# Substitutions in a nanobody against dephospho-CoA kinase

The target was dephospho-CoA kinase from an unclassified member of candidate division Zixibacteria.

Target sequence: MAGGQMTVIGLTGGPGTGKSLAARYLADKGAIILSGDQAGKRAVEEYPAVLRSLEKTFGNAILNTDGTLNRRMMGRIAFSDPEAHQKLNEIVHPRLLKILKSDLKKAKSKLIVIDAALIFEWGVADWCDYILVVIARRDIRLKRLKSQGLSRREAEDRIGSQIPDREKAALADYVIENNGTKASLKKNIDRFVKLLP

Starting nanobody: QVQLVESGGGLVQAGGSLRLSCAASGSISGFNTVGWYRQAPGKQREVVATSYPGGLTYYADSVKGRFTISRDNDKNTVDLQMNNLKPEDTADYYCRANMNFFGGDSAAYWGQGTQVTVSS

The predicted pose of the binder on its target:
């Protein structure tokens, strides 16, 4: 390839910002999307040793009747006890990161997107050439989350449990404000892609 | 049960220094991010500094160059060294930590706060 190099974009954004739609527009531009959420699910579903370690550590309460992980119960246990959360991370997170890193090495595209709300929190920002953050005004985020079925309190809790958008924006290389239409977001994504080397 | 307890607040003259400390009831390495926020009377709570994995830190523009956040995994604390304090730094200071679950789930935990007053 003449002068070609893979460019790795970290795509992040909080609840209700429209990050998922931004990811779709990047995919329409030819990007391969690596989902952090799917990597976490794969770490448990595709690696039986991980699930066995979770069962050994937390007991059968974290399993559904079919032997798969009960994510709701696991989350409840982990978020109530810092030692439980540390043990969960020690078991799952290394495999999650290995999956993402392997997928990154296997990807054959000039544009790769790591789509994850928690890029900074997972410590993977250094894997990316550029970080793009999608932000939106709080009132718009609340409206979007409520249209997805959350109560106002649930939406406020989802927003408040994550690092504030303005902090992420200060750490990112590029910021897209998604306060308007889908067409406006698409135009901003088009401009962003044109700015890449 | 997650508990964060702040200490080190007090009254200080402008230009002075204070060191705030946040003790965690569980292992500090069990949190993905830890940080300091502040709330001045009549204002919204705002981020002051955040420590991320891999040595990445965030500082609000108003405190850059004056404040330093550090983690001490051995002491199980998150400290905020505040130098060259200004009356505008007067606020309640809160420790915050986050836990993350794969799939994007996150939870935030707060201390009860420690008061910092900077007199001119």

All structures and changes in binding described here were computed predictions, not measurements.

## P53S/M99F

In the nanobody, P53 of CDR2 rested against target E121, while M99 of CDR3 lay against target F79, P82 and H85. The paired substitution was predicted to be strongly deleterious. No reliable binding arrangement emerged. A rigid phenyl ring may have fitted poorly where flexible methionine sat, though neither substitution was tested alone.

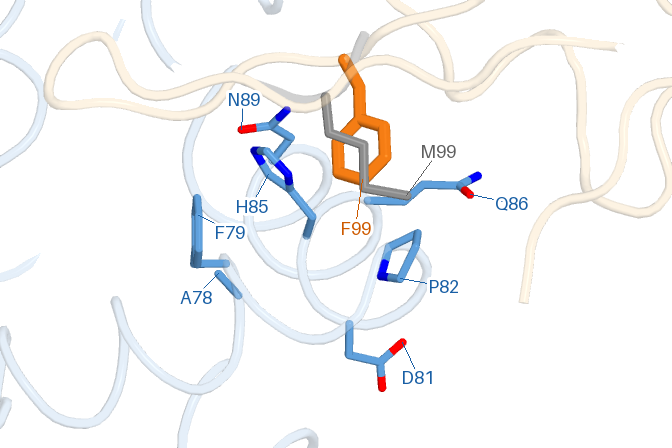
M99F near target F79, P82 and H85, with the old side chain gray, the new one orange and target residues blue. These views use one predicted model apiece and draw its polar contacts as dashes; the discussion ignores those that don't recur across predictions.

## P53Y/M99V

Here tyrosine replaced the proline beside target E121, and valine replaced the methionine against target F79, P82 and H85. The prediction was again strongly deleterious, and the nanobody could not be placed with confidence. Short, branched valine perhaps lacked methionine's reach, or tyrosine crowded CDR2.

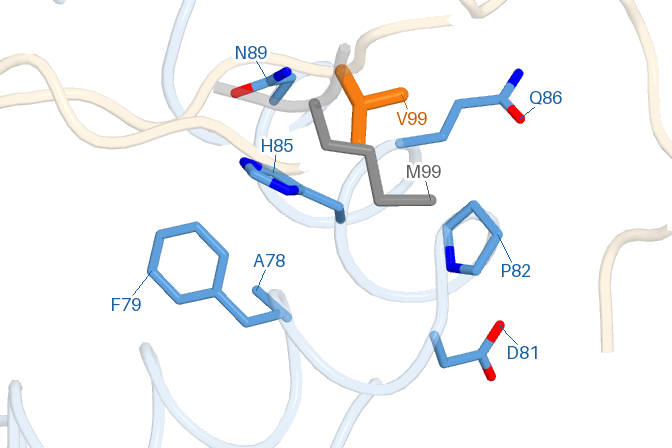
M99V beside target F79, P82 and H85.

## R96N/S106T

Both CDR3 residues held one target loop: R96 hydrogen-bonded to the backbone of its G160 and Q162, and S106 touched its S161 and made a backbone hydrogen bond there. Replacing them was predicted to be severely deleterious. The modelled complex was uncertain, but asparagine was plausibly too short to reproduce arginine's bonds.

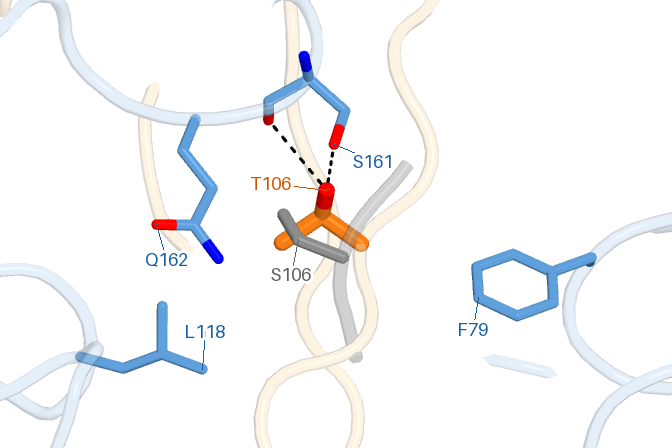
S106T near target S161 and Q162.

## S29G/T50K

S29 in CDR1 hydrogen-bonded to target Q86, and T50 in CDR2 both touched and hydrogen-bonded to target E167. This variant was predicted to be strongly deleterious. It gave no dependable pose. Although lysine complements glutamate in charge, it may have been too long for the space threonine occupied.

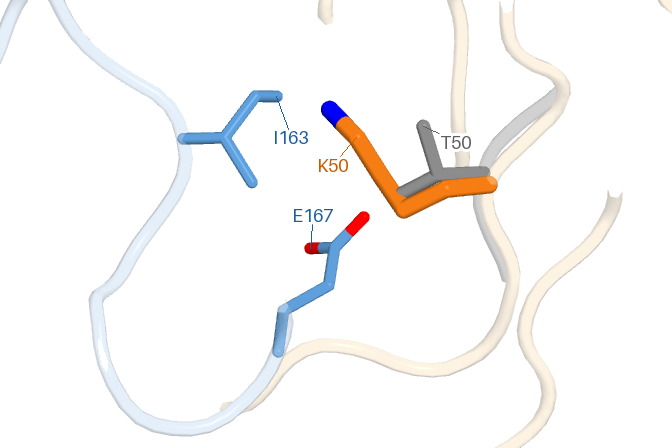
T50K near target I163 and E167, with the variant laid onto the earlier pose.

## G26Y/D105I

G26 in CDR1 only grazed target P82, while D105 in CDR3 lay against target F79. A large deleterious effect was predicted, with no trustworthy contacts to explain it. Glycine permits backbone shapes that tyrosine disfavors, so CDR1 may have been strained.

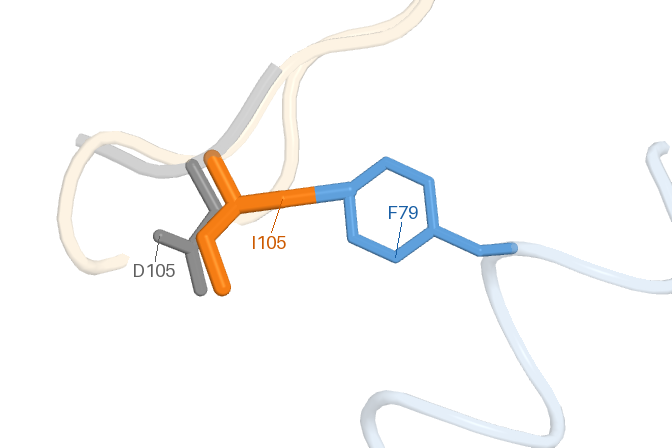
D105I beside target F79.

## Y52M/R96Y

Y52 in CDR2 covered target F120, I163, E167 and L171 and hydrogen-bonded to E167; nanobody R96 held the target backbone at G160 and Q162. The pair was predicted to be highly deleterious. The nanobody adopted a different pose, with M52 against target F58 and I77, and Y96 bonded to target E55 beside G59 and N60. This relocation suggested that the original site had lost important anchors.

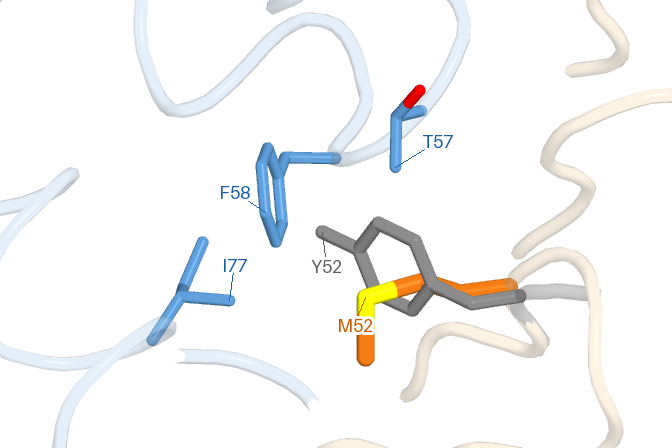
Y52M near target T57, F58 and I77, with the old binder laid onto the new pose.

## Y52M/F101L

Methionine again replaced the tyrosine facing target F120 and L171, while leucine replaced CDR3's F101, which had nestled against target M74, G75, F79 and L88. The predicted effect was strongly deleterious. No convincing complex formed, possibly because both patches needed the broad surface of an aromatic ring.

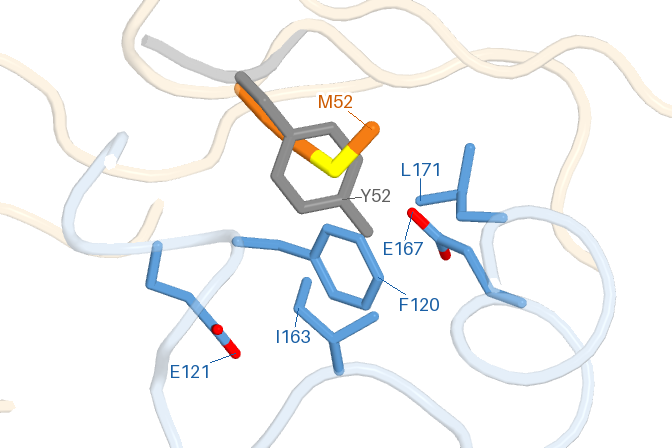
Y52M near target F120, E167 and L171, with the variant laid onto the earlier pose.

## F102Y/A108S

In CDR3, F102 sat among target G40, V44, R71 and V92, with a backbone hydrogen bond to R71, and A108 touched target S161. Adding a hydroxyl to each was predicted to be deleterious, though less so than the earlier variants.

Y102 contacted target G40, V92 and L96 but lost V44 and R71, and S108 scarcely reached target S161. Nanobody S106 gained a hydrogen bond to S161 as N98 lost one, and framework Y37 left target P164. The largely nonpolar pocket may have accommodated the tyrosine hydroxyl poorly.

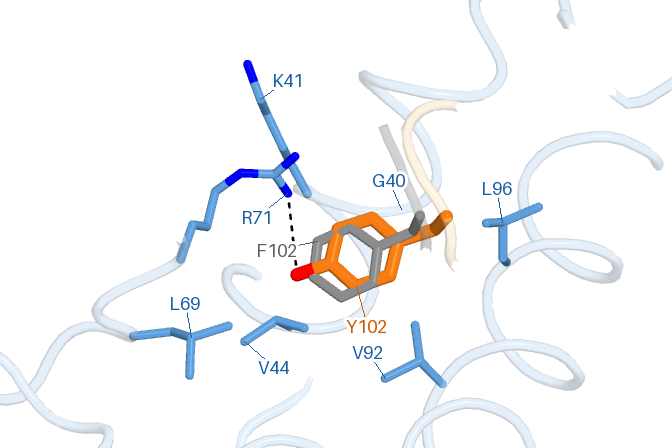
F102Y among target G40, V44, R71, V92 and L96.

## Y52F/R96K

These substitutions removed the hydroxyl of nanobody Y52, which bonded to target E167, and the guanidinium of R96, which held the target backbone. Together they were predicted to be strongly deleterious.

F52 kept target F120, I163 and L171 but lost E167, while K96 only brushed target G160 and Q162. Among other shifts, backbone bonds to target H85 and R71 disappeared. Preserving ring and charge was apparently insufficient without the original hydrogen-bonding groups.

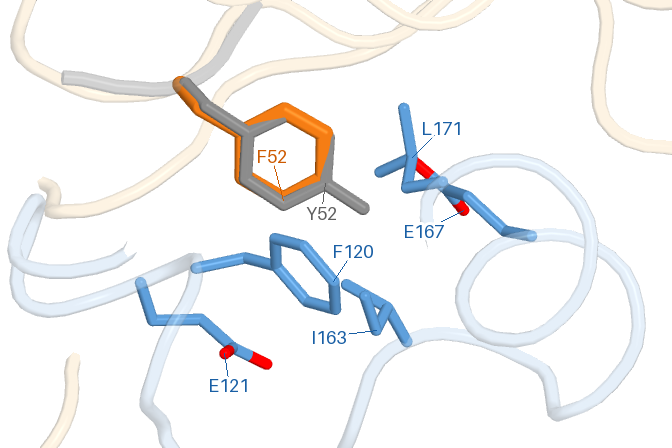
Y52F beside target F120, I163, E167 and L171.

## Y52F/Y109R

Nanobody Y52 hydrogen-bonded to target E167, and Y109 in CDR3 to the backbone of target F79. Exchanging both tyrosines was predicted to be severely deleterious. The pose was unresolved. Every substitution at position 52 had removed the hydroxyl, making its loss a plausible but unisolated cause.

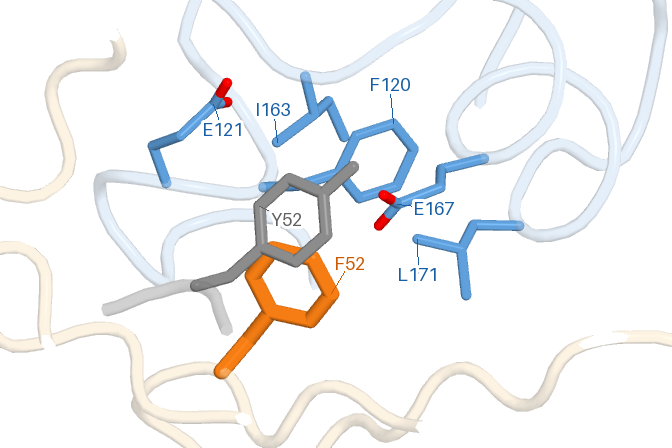
Y52F near target F120, E121 and E167.

## N100E/G103D

In CDR3, N100 touched target L118 and E121 and made a backbone hydrogen bond to H85, while G103 skimmed target D37 and R71. The variant was predicted to be strongly deleterious, so the starting nanobody remained the working design. No reliable placement was found. The new carboxylates might have been repelled by target E121 and D37.

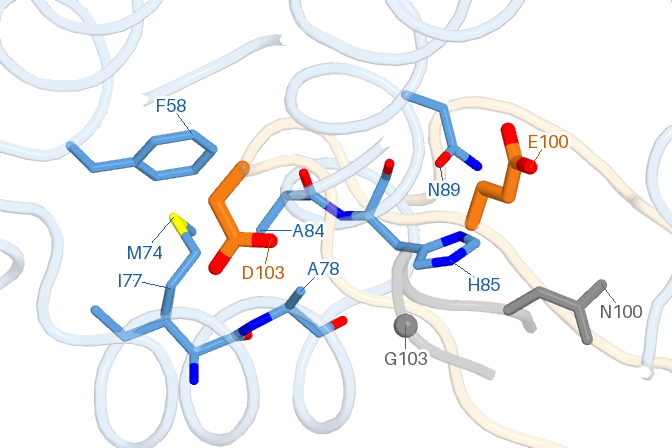
N100E/G103D laid onto the earlier pose, with target M74, A78 and H85.

## G54S/D105E

G54 in CDR2 had no consistent target contact, and D105 in CDR3 rested on target F79. This pair was predicted to be beneficial, and the variant became the working design.

E105 formed a salt bridge with target R71, probably because the extra methylene extended its reach, whereas S54 found no steady partner. Nanobody F102 gained target L69 and L88, although some packing on target E121 and E167 was lost. The salt bridge was the likelier contributor, but the substitutions were not separated.

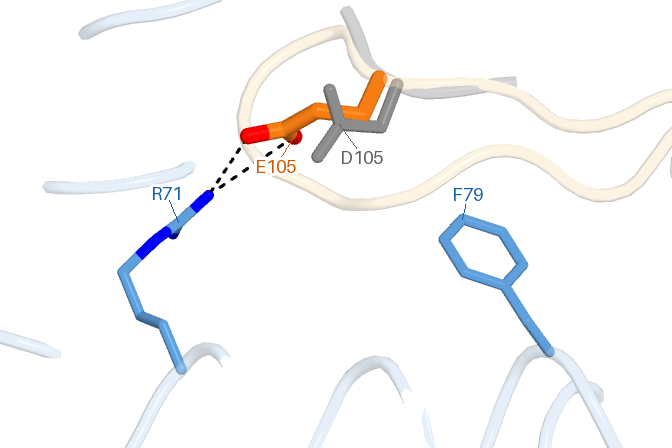
D105E with target R71 and F79.

## T50K/F102L

In the working design, T50 bonded to target E167, and F102 now lay among target G40, K41, V44, L69, L88 and V92. A strongly deleterious result was predicted for replacing them. As with the earlier T50K variant, no credible pose emerged. Lysine may have crowded its site, and leucine may have underfilled the pocket.

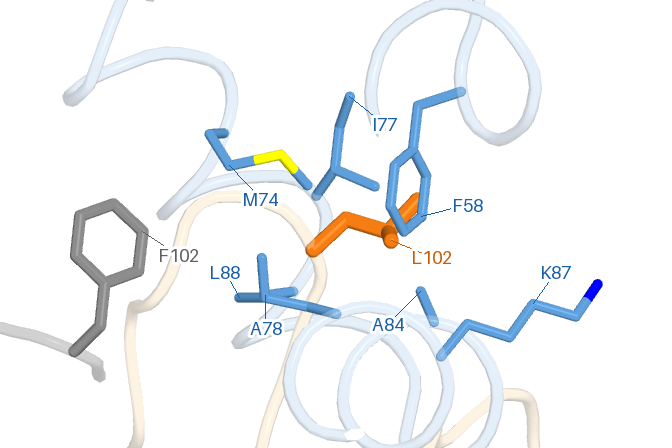
F102L laid onto the earlier pose, with target M74, I77 and L88.

## F102W/A107K

Tryptophan replaced the CDR3 phenylalanine in the pocket around target V44 and V92, and lysine replaced nanobody A107, which touched target F79. The combination was predicted to be beneficial, and both substitutions were carried forward.

W102 contacted target D37, G40, V44, L69, R71, V92, L96 and W122, while K107 stayed against F79. Nanobody R96 and G104 gained hydrogen bonds to target S161 and Q162, respectively, though F101 lost target F79. The larger indole plausibly filled the pocket more completely, but lysine could also have contributed.

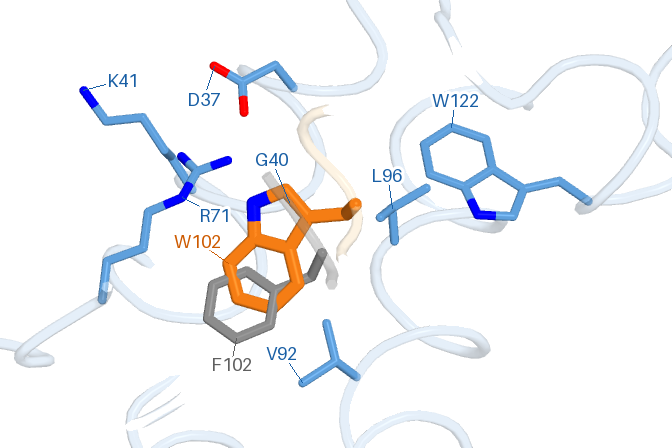
F102W among target D37, R71, V92, L96 and W122.

## M99F/N100S

Nanobody M99 still lay against target F79, P82 and H85, and N100 touched target L118 with a backbone bond to H85. Changing these neighbors was predicted to be strongly deleterious.

Both new residues kept the same partners, so their direct contacts did not explain the result. Elsewhere, alongside some gains, nanobody N32 lost its bond to target H85, and T33 and Y37 left target I163 and P164. The interface may have shifted unfavorably.

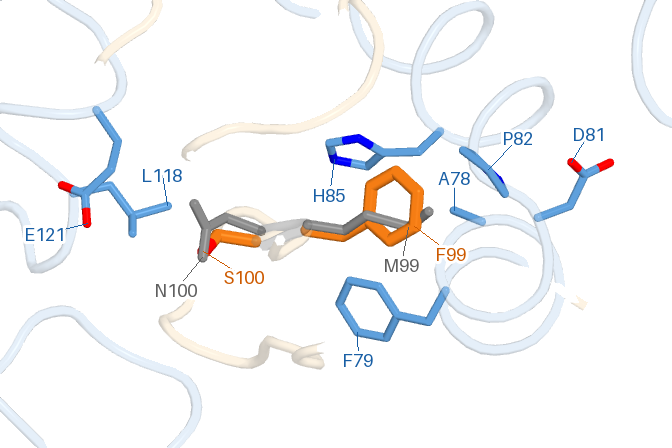
M99F/N100S near target F79, P82, H85 and L118.

## W102N/S106H

Nanobody W102 occupied the pocket lined by target V44, V92, L96 and W122, while S106 touched target S161 and bonded to its backbone. The predicted outcome was severely deleterious, with no dependable complex. Small, polar asparagine probably could not replace the indole, and histidine may have crowded the target loop.

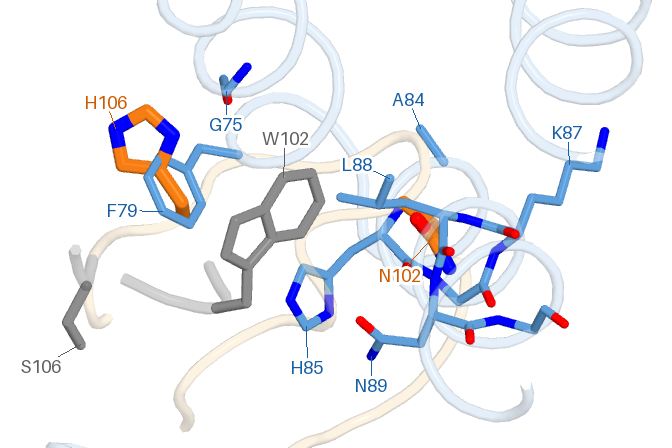
W102N/S106H laid onto the earlier pose, with target F79, H85 and L88.

## P53S/Y109F

By now, P53 in CDR2 made only glancing contact with target E121, while Y109 in CDR3 still bonded to the backbone of target F79. The variant was predicted to be beneficial and became the working design.

S53 hydrogen-bonded to the backbone of target E121, whereas F109 hardly reached F79. Nanobody S27 gained packing and a backbone bond with target E83, and N32 met target E121, though framework V47 left target P164. The new bonds may have outweighed the lost one. P53S had also appeared in the first variant, which suggested that its partner M99F was the problem there, although the background differed.

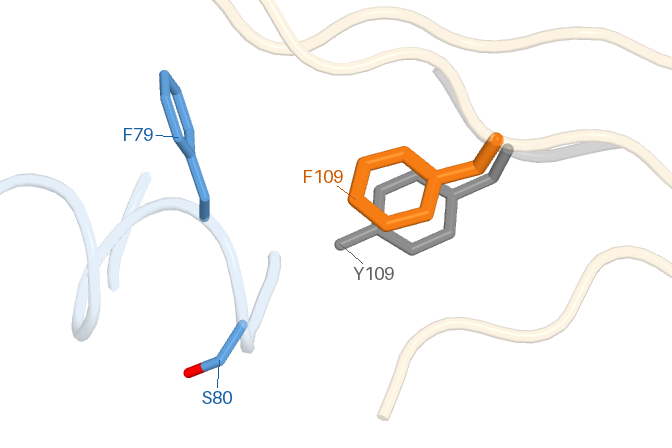
Y109F beside target F79 and S80.

## P53S/G54S/F102W/D105E/A107K/Y109F

This last working design was the best overall, and its substitutions together were predicted to be strongly beneficial relative to the start.

Final nanobody: QVQLVESGGGLVQAGGSLRLSCAASGSISGFNTVGWYRQAPGKQREVVATSYSSGLTYYADSVKGRFTISRDNDKNTVDLQMNNLKPEDTADYYCRANMNFWGGESKAFWGQGTQVTVSS

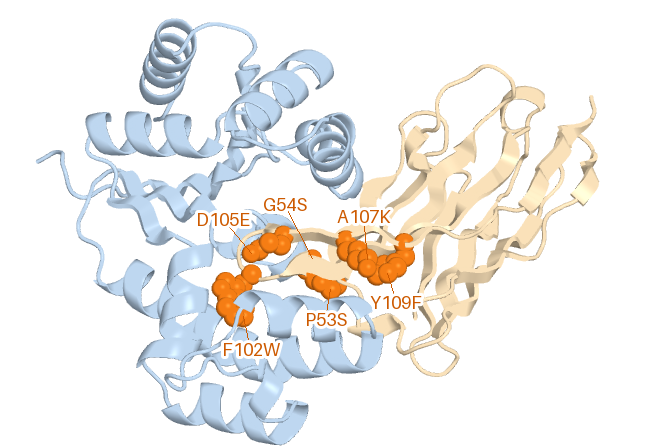
The final complex, with the target pale blue, the nanobody pale orange and side chains that differ from the start as orange spheres.

## What the predictions favored

CDR3 carried much of the modelled interface. The predictions favored tryptophan at nanobody position 102 for the pocket around target V44, V92 and W122, phenylalanine at 101 against target M74 and L88, and flexible methionine at 99 against target F79, P82 and H85. They also favored glutamate at 105, long enough to reach target R71, with arginine at 96 and a small serine at 106 bonding to the target loop around S161.

In CDR2, the preferred residues were hydroxyl-bearing T50 and Y52 facing target E167, and serines at 53 and 54, both of which finally bonded to the target backbone around F120 and E121.

The predictions argued against lysine at nanobody position 50, replacing Y52, R96 or M99, smaller or hydroxyl-bearing residues at 102, added bulk at 106, and acids at 100 and 103. Because all substitutions came in pairs, each preference at a single position remained an inference.